# Mutating a minibinder against a bacterial sulfate transporter

The target was a sequence from a Cellulomonas bogoriensis sulfate transporter, possibly a single domain of that protein. Its site was mostly helical, with a serine-rich stretch flanked by hydrophobic and acidic side chains.

Target sequence: MEEPGAVHLVLAGEIDLAVHDDLTSALEDAARSGRTVDVECSQVTFMDSSGLSALMWLSNVAAEPPVLRGAPQHLRDLLALTGSADAFTLP

The starting binder had 72 residues: PRRNSRLYYERIKMQYQALKKIFLSLVEKGLIPEEAAEELLEIFEEAEESDDYDEDALYYLYERIDYYIAAQ

The binder met the site mainly through its first and third helices. All structures and binding effects here were model predictions, and experiments might disagree.

## 1. K21M/K29V

On the binder's first helix, Lys21 grazed target Asn60 and Lys29 rested against target Leu81. Predicted affinity decreased with these mutations. Met21 only brushed target Met56, while Val29 and binder Ile69 both lost Leu81. Valine may have been too short to replace lysine's long aliphatic stem.

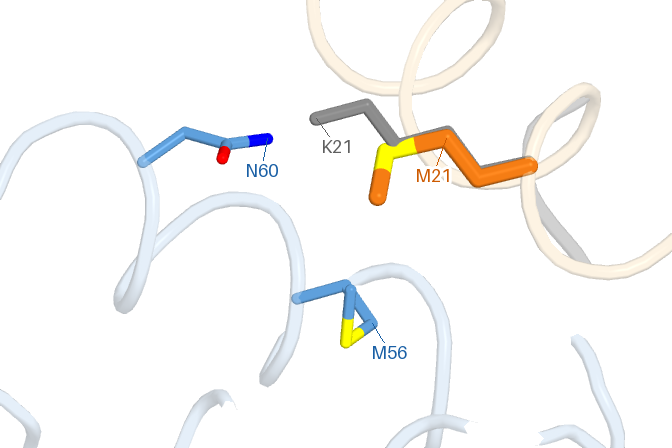
K21M is shown near target Met56 and Asn60, with the old side chain gray, the new one orange and target residues blue. Only one of the repeated predictions is pictured each time, with dashes for its possible hydrogen bonds; the description keeps to bonds found in a majority of the models.

## 2. I22S/I69N

Ile22, on the first helix, contacted target Leu52, Ser53 and Thr82; Ile69, on the third, touched target Leu78 and Leu81. The mutant ranked far lower and could not be placed reliably. Two small polar residues probably left this hydrophobic patch poorly covered, though their effects could not be separated.

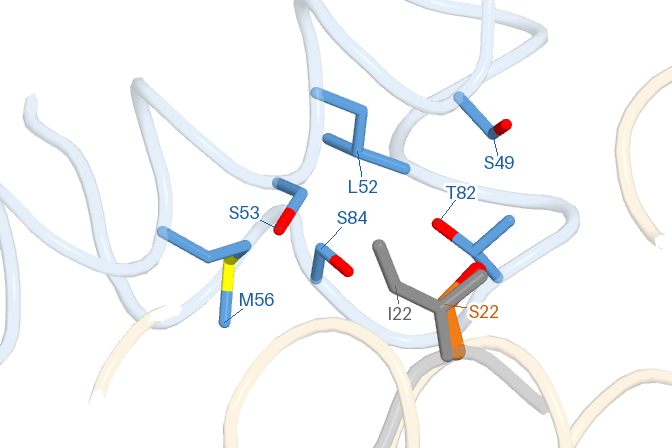
I22S is shown with target Leu52, Ser53, Met56 and Thr82.

## 3. L26W/D66E

Leu26 touched target Leu81. Third-helix Asp66 lay against target Asp48, despite their like charges, and hydrogen-bonded to target Ser49. Predicted binding was sharply reduced, with no dependable docking. Either larger side chain could have disturbed the fit.

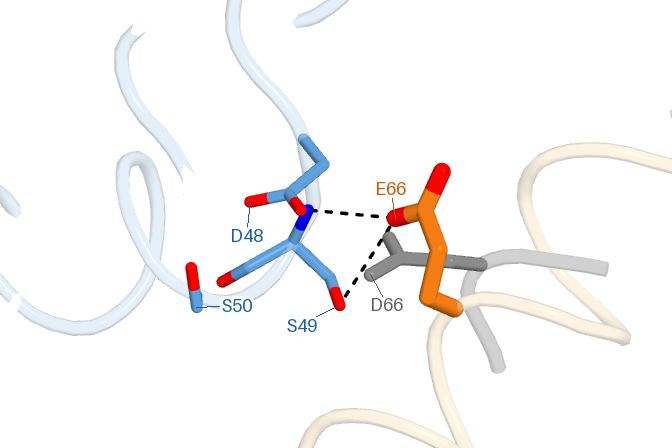
D66E is shown beside target Asp48, Ser49 and Ser50.

## 4. L19W

Leu19, on the first helix, only skimmed target Ser49 and Ser53. Tryptophan made a much poorer predicted binder. It pressed against both serines and target Leu52, but binder Ala18 lost its contact with Ser53. The bulky ring likely crowded a tight space.

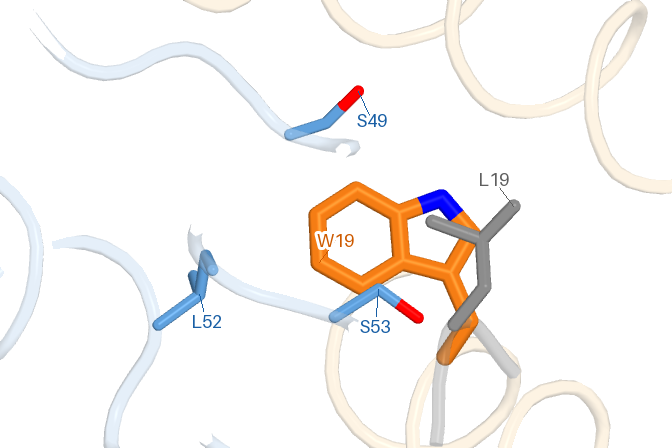
L19W is shown with target Ser49, Leu52 and Ser53.

## 5. D66E

This mutation lengthened Asp66, which hydrogen-bonded to both the backbone and side chain of target Ser49. Predicted affinity decreased steeply. Glu66 kept only the backbone bond and remained close to target Asp48. Aspartate's exact reach seemed to matter, and this change alone could have explained mutant 3.

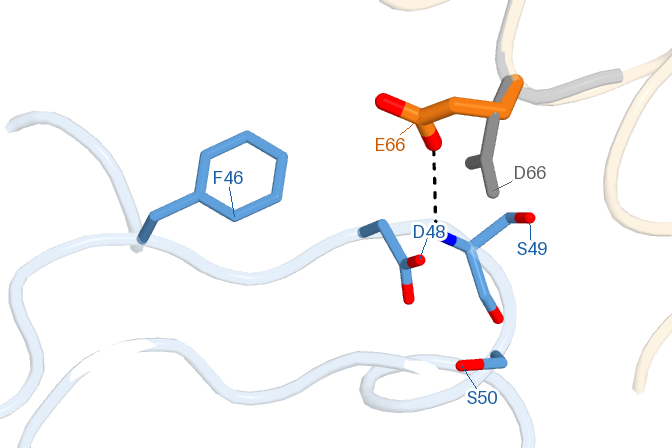
D66E is shown among target Phe46, Asp48, Ser49 and Ser50.

## 6. A18M

Ala18, on the first helix, touched target Ser53 and Met56. Predicted binding was improved, and the mutant became the parent sequence. Met18 kept both partners and reached target Trp57 and Asn60, its flexible, nonpolar chain apparently filling space that alanine had left open.

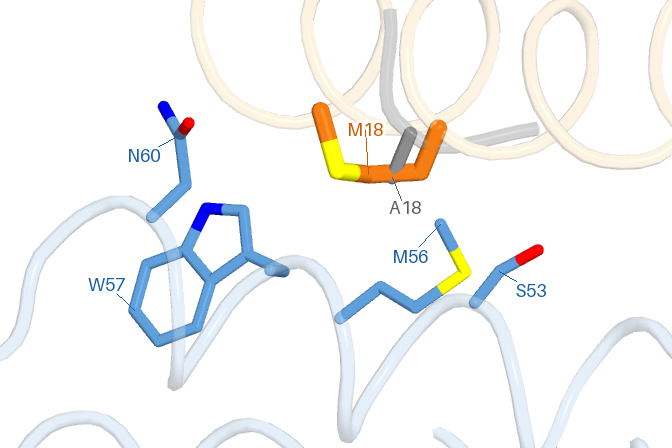
A18M is shown with target Ser53, Met56, Trp57 and Asn60.

## 7. Y62F

Third-helix Tyr62 lay across target Leu17, Ser49, Ser50 and Ser53. Removing its hydroxyl left predicted binding about unchanged, so the parent sequence stayed. Phe62 covered the same residues plus target His20, suggesting that the hydroxyl contributed little.

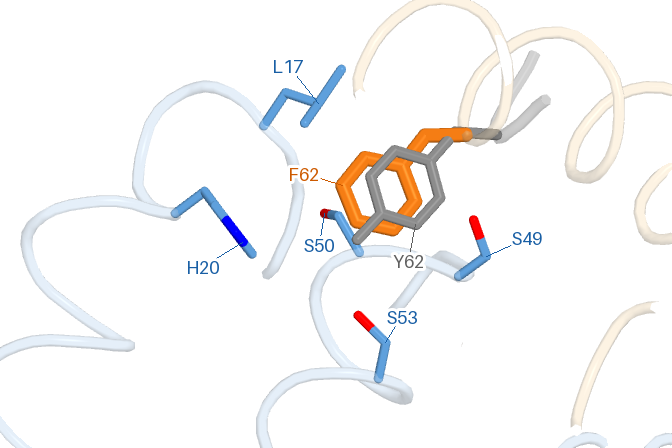
Y62F is shown with target Leu17, His20, Ser49, Ser50 and Ser53.

## 8. R11M/Y62Q

First-helix Arg11 formed a salt bridge with target Glu28, while Tyr62 covered target Leu17 and the serines. This pair ranked lower. Met11 still touched Glu28 but could not pair with its charge, and Gln62 contacted only target Ser50. Either loss could have been responsible.

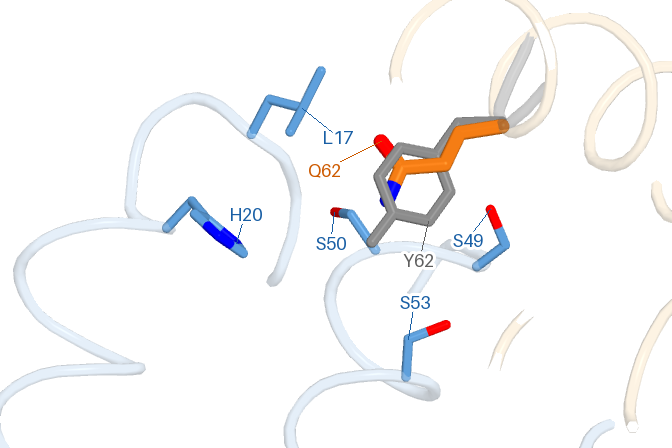
Y62Q is shown near target Leu17, His20, Ser49, Ser50 and Ser53.

## 9. R11M/L19I/D66R

These mutations replaced Arg11, the partner of target Glu28, along with Leu19 and Asp66, both beside target Ser49. Predicted affinity decreased greatly, and the binding mode became uncertain. Arg66 might have complemented target Asp48, but losing aspartate's hydrogen-bond geometry plausibly mattered more. The other mutations may also have contributed.

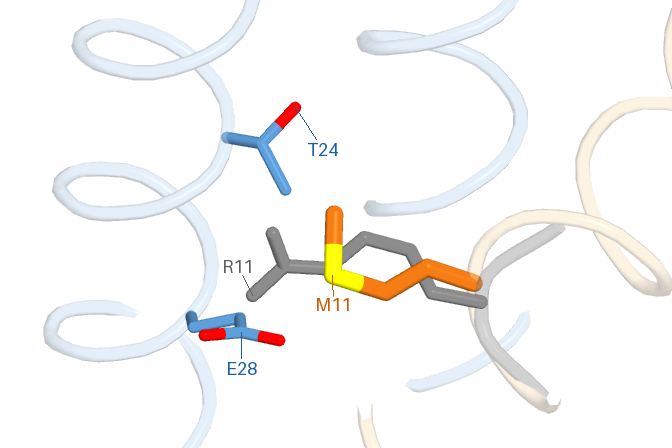
R11M is shown near target Thr24 and Glu28, with the mutant laid onto the earlier design's pose.

## 10. M14E/Y62S

First-helix Met14 leaned on target Trp57, and Tyr62 spanned target Leu17 and the serines. The mutant was a better predicted binder and became the parent sequence. Glu14 hydrogen-bonded to Trp57, Ser62 to target Ser49 and Ser50, and binder Gln15 to target Ser50 and Ser53. This polar network may have outweighed the lost ring, though neither mutation was tested alone.

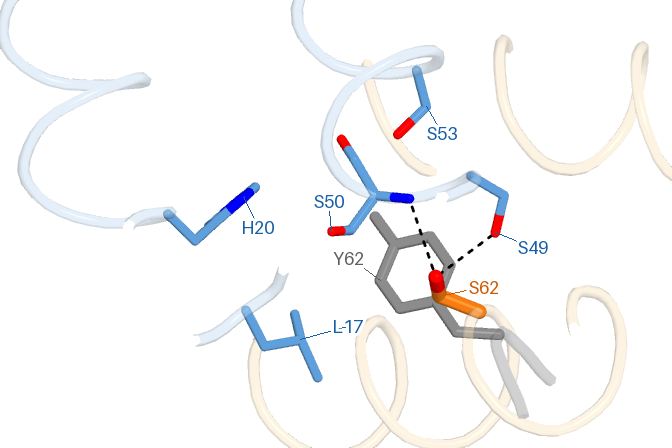
Y62S is shown with target Leu17, His20, Ser49, Ser50 and Ser53.

## 11. S62F

Ser62 hydrogen-bonded to target Ser49 and the backbone of target Ser50. With phenylalanine there, predicted binding was reduced. The ring reached target Leu17 and His20, but serine's bonds disappeared, as did the bond from binder Gln15 to Ser50. In this setting, the added coverage apparently did not repay those losses.

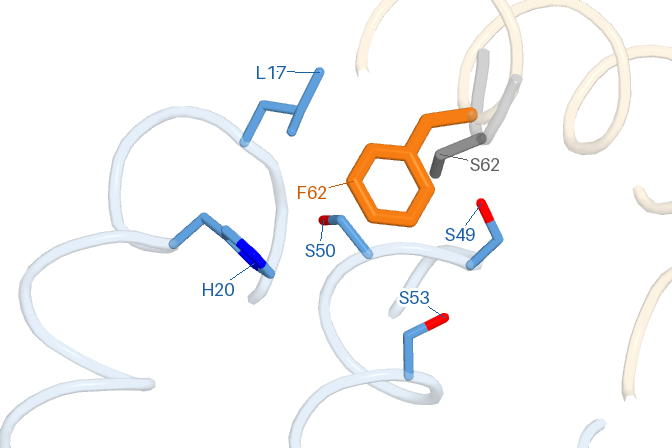
S62F is shown among target Leu17, His20, Ser49, Ser50 and Ser53.

## 12. R3K

Arg3, in the binder's N-terminal loop, had no lasting contact with the target. Predicted affinity held about level, and the mutation was not kept. Lys3 preserved the charge and likewise stayed clear of the interface.

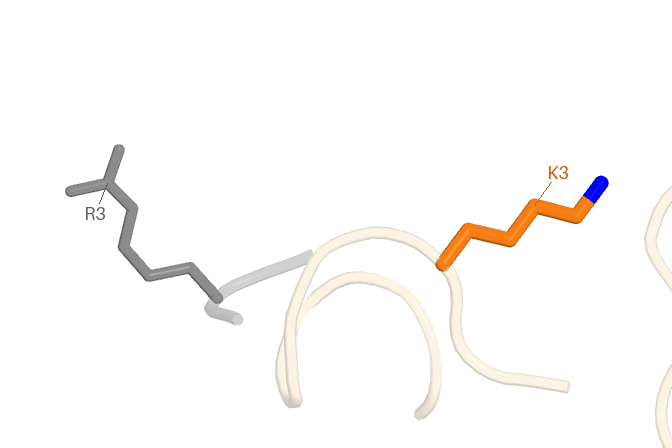
R3K is shown with the old binder laid onto the new pose and no target residue close enough to draw.

## 13. R3K/L19T/S62F

Arg3 lay away from the target, Leu19 grazed target Ser49 and Ser53, and Ser62 bonded to target Ser49 and Ser50. The combination ranked higher and became the parent sequence. Thr19 hydrogen-bonded to Ser53, while Phe62 covered target Leu17 and the serines and bonded through its backbone to Ser49.

Alone, R3K had been neutral and S62F unfavorable, so L19T was the likely source of the gain, perhaps in cooperation with the ring. Small, polar threonine seemed to suit the space that tryptophan had crowded.

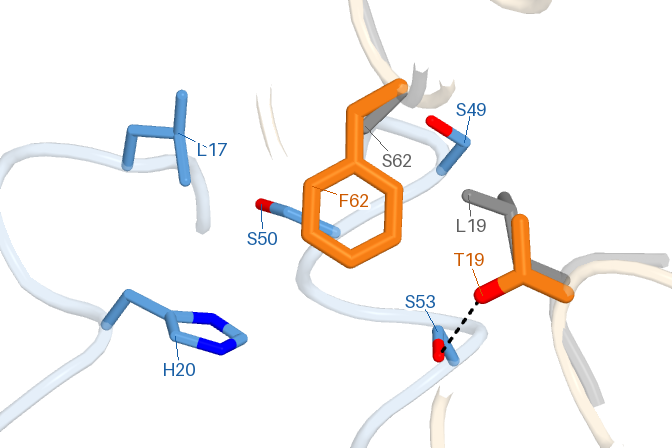
S62F and L19T are shown with target Leu17, His20, Ser49, Ser50 and Ser53.

## 14. Q15I/Y59D

First-helix Gln15 hydrogen-bonded to target Ser53 and touched target Trp57; third-helix Tyr59 contacted target Leu17 and His20. Predicted binding was essentially unchanged, and neither mutation was kept. Ile15 lay against His20, Ser53 and Trp57, perhaps offsetting the lost bonds, while Asp59 retained only Leu17.

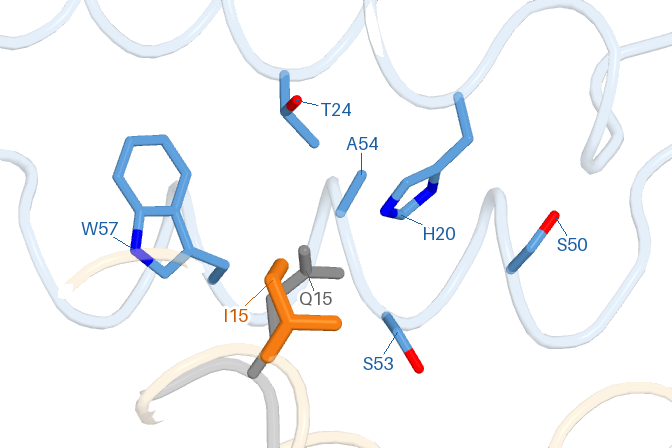
Q15I is shown with target His20, Thr24, Ser53 and Trp57.

## 15. R11V

Arg11 now contacted target Thr24 and Trp57 as well as forming its salt bridge with target Glu28. Predicted affinity decreased with valine. Val11 still touched Glu28 and Trp57, but the salt bridge was gone, and binder Gln15 traded its side-chain bond to target Ser53 for one to Thr24. Together with mutant 8, this suggested that the positive charge was useful.

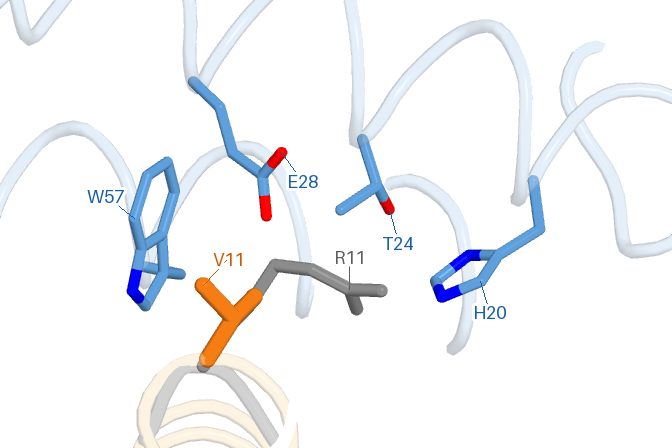
R11V is shown with target His20, Thr24, Glu28 and Trp57.

## 16. R2P/I12V/Y59D

Neither Arg2 in the N-terminal loop nor Ile12 in the first helix consistently touched the target, whereas Tyr59 met target Leu17 and His20. The mutant ranked about the same and was not adopted. Pro2 and Val12 stayed off the interface, and Asp59 again kept only Leu17, implying that this ring was dispensable.

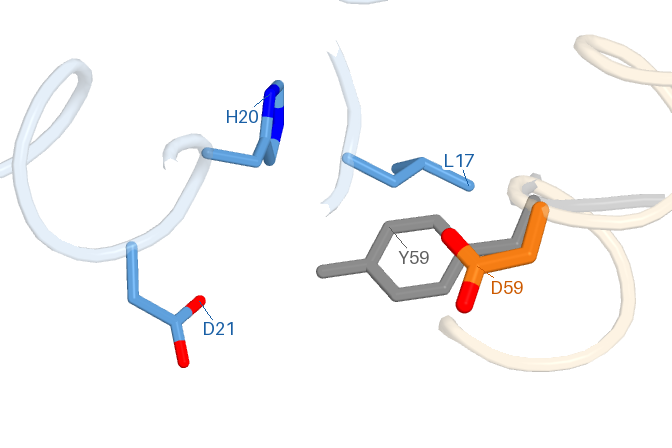
Y59D is shown beside target Leu17, His20 and Asp21.

## 17. N4G/Q15I

Loop residue Asn4 had no stable target partner, while Gln15 engaged target Ser53 and Trp57. Predicted binding was again about unchanged, so the parent sequence stood. Gly4 remained out of contact, and Ile15 touched target His20 and Trp57. Nonpolar contact seemingly substituted for glutamine's hydrogen bonds.

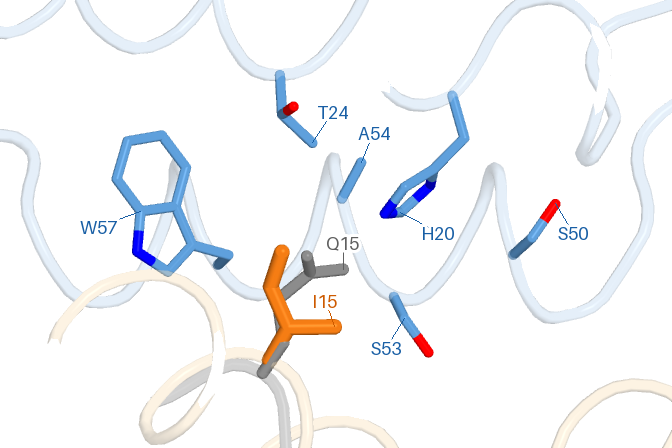
Q15I is shown among target His20, Thr24, Ser53 and Trp57.

## What this target wants from a binder

The best design was mutant 13, which carried R3K/M14E/A18M/L19T/Y62F relative to the start. It ranked far higher than the starting binder, with a confidently predicted interface.

Final sequence: PRKNSRLYYERIKEQYQMTKKIFLSLVEKGLIPEEAAEELLEIFEEAEESDDYDEDALYYLFERIDYYIAAQ

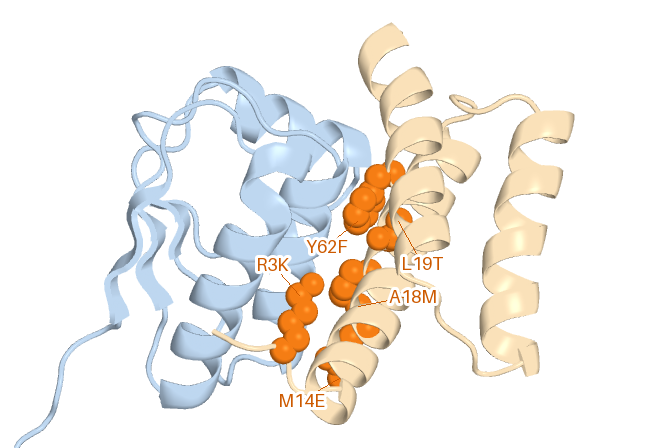
The final complex is shown with the target pale blue, the binder pale orange and side chains that differ from the start as orange spheres.

Along the binder's first helix, the predictions favored a positive charge at 11 facing target Glu28 and a long nonpolar side chain at 18 against target Met56 and Trp57. Glu14, bonded to Trp57, and Thr19, bonded to target Ser53, also appeared useful, although both arrived with other mutations. On the third helix, the predictions favored aspartate at 66 for its bonds to target Ser49. Position 62 depended on context: serine ranked higher than phenylalanine alongside Leu19, but the best design paired phenylalanine with Thr19.

Binder Ile22, Leu26, Lys29 and Ile69 covered the patch around target Leu52, Leu78, Leu81 and Thr82, and the paired mutations that disturbed them all reduced predicted binding. Positions 15 and 59 and the N-terminal loop looked tolerant. The changes to avoid, according to the predictions, were bulk at 19, a longer side chain at 66, loss of the charge at 11 and small polar replacements for the two isoleucines together.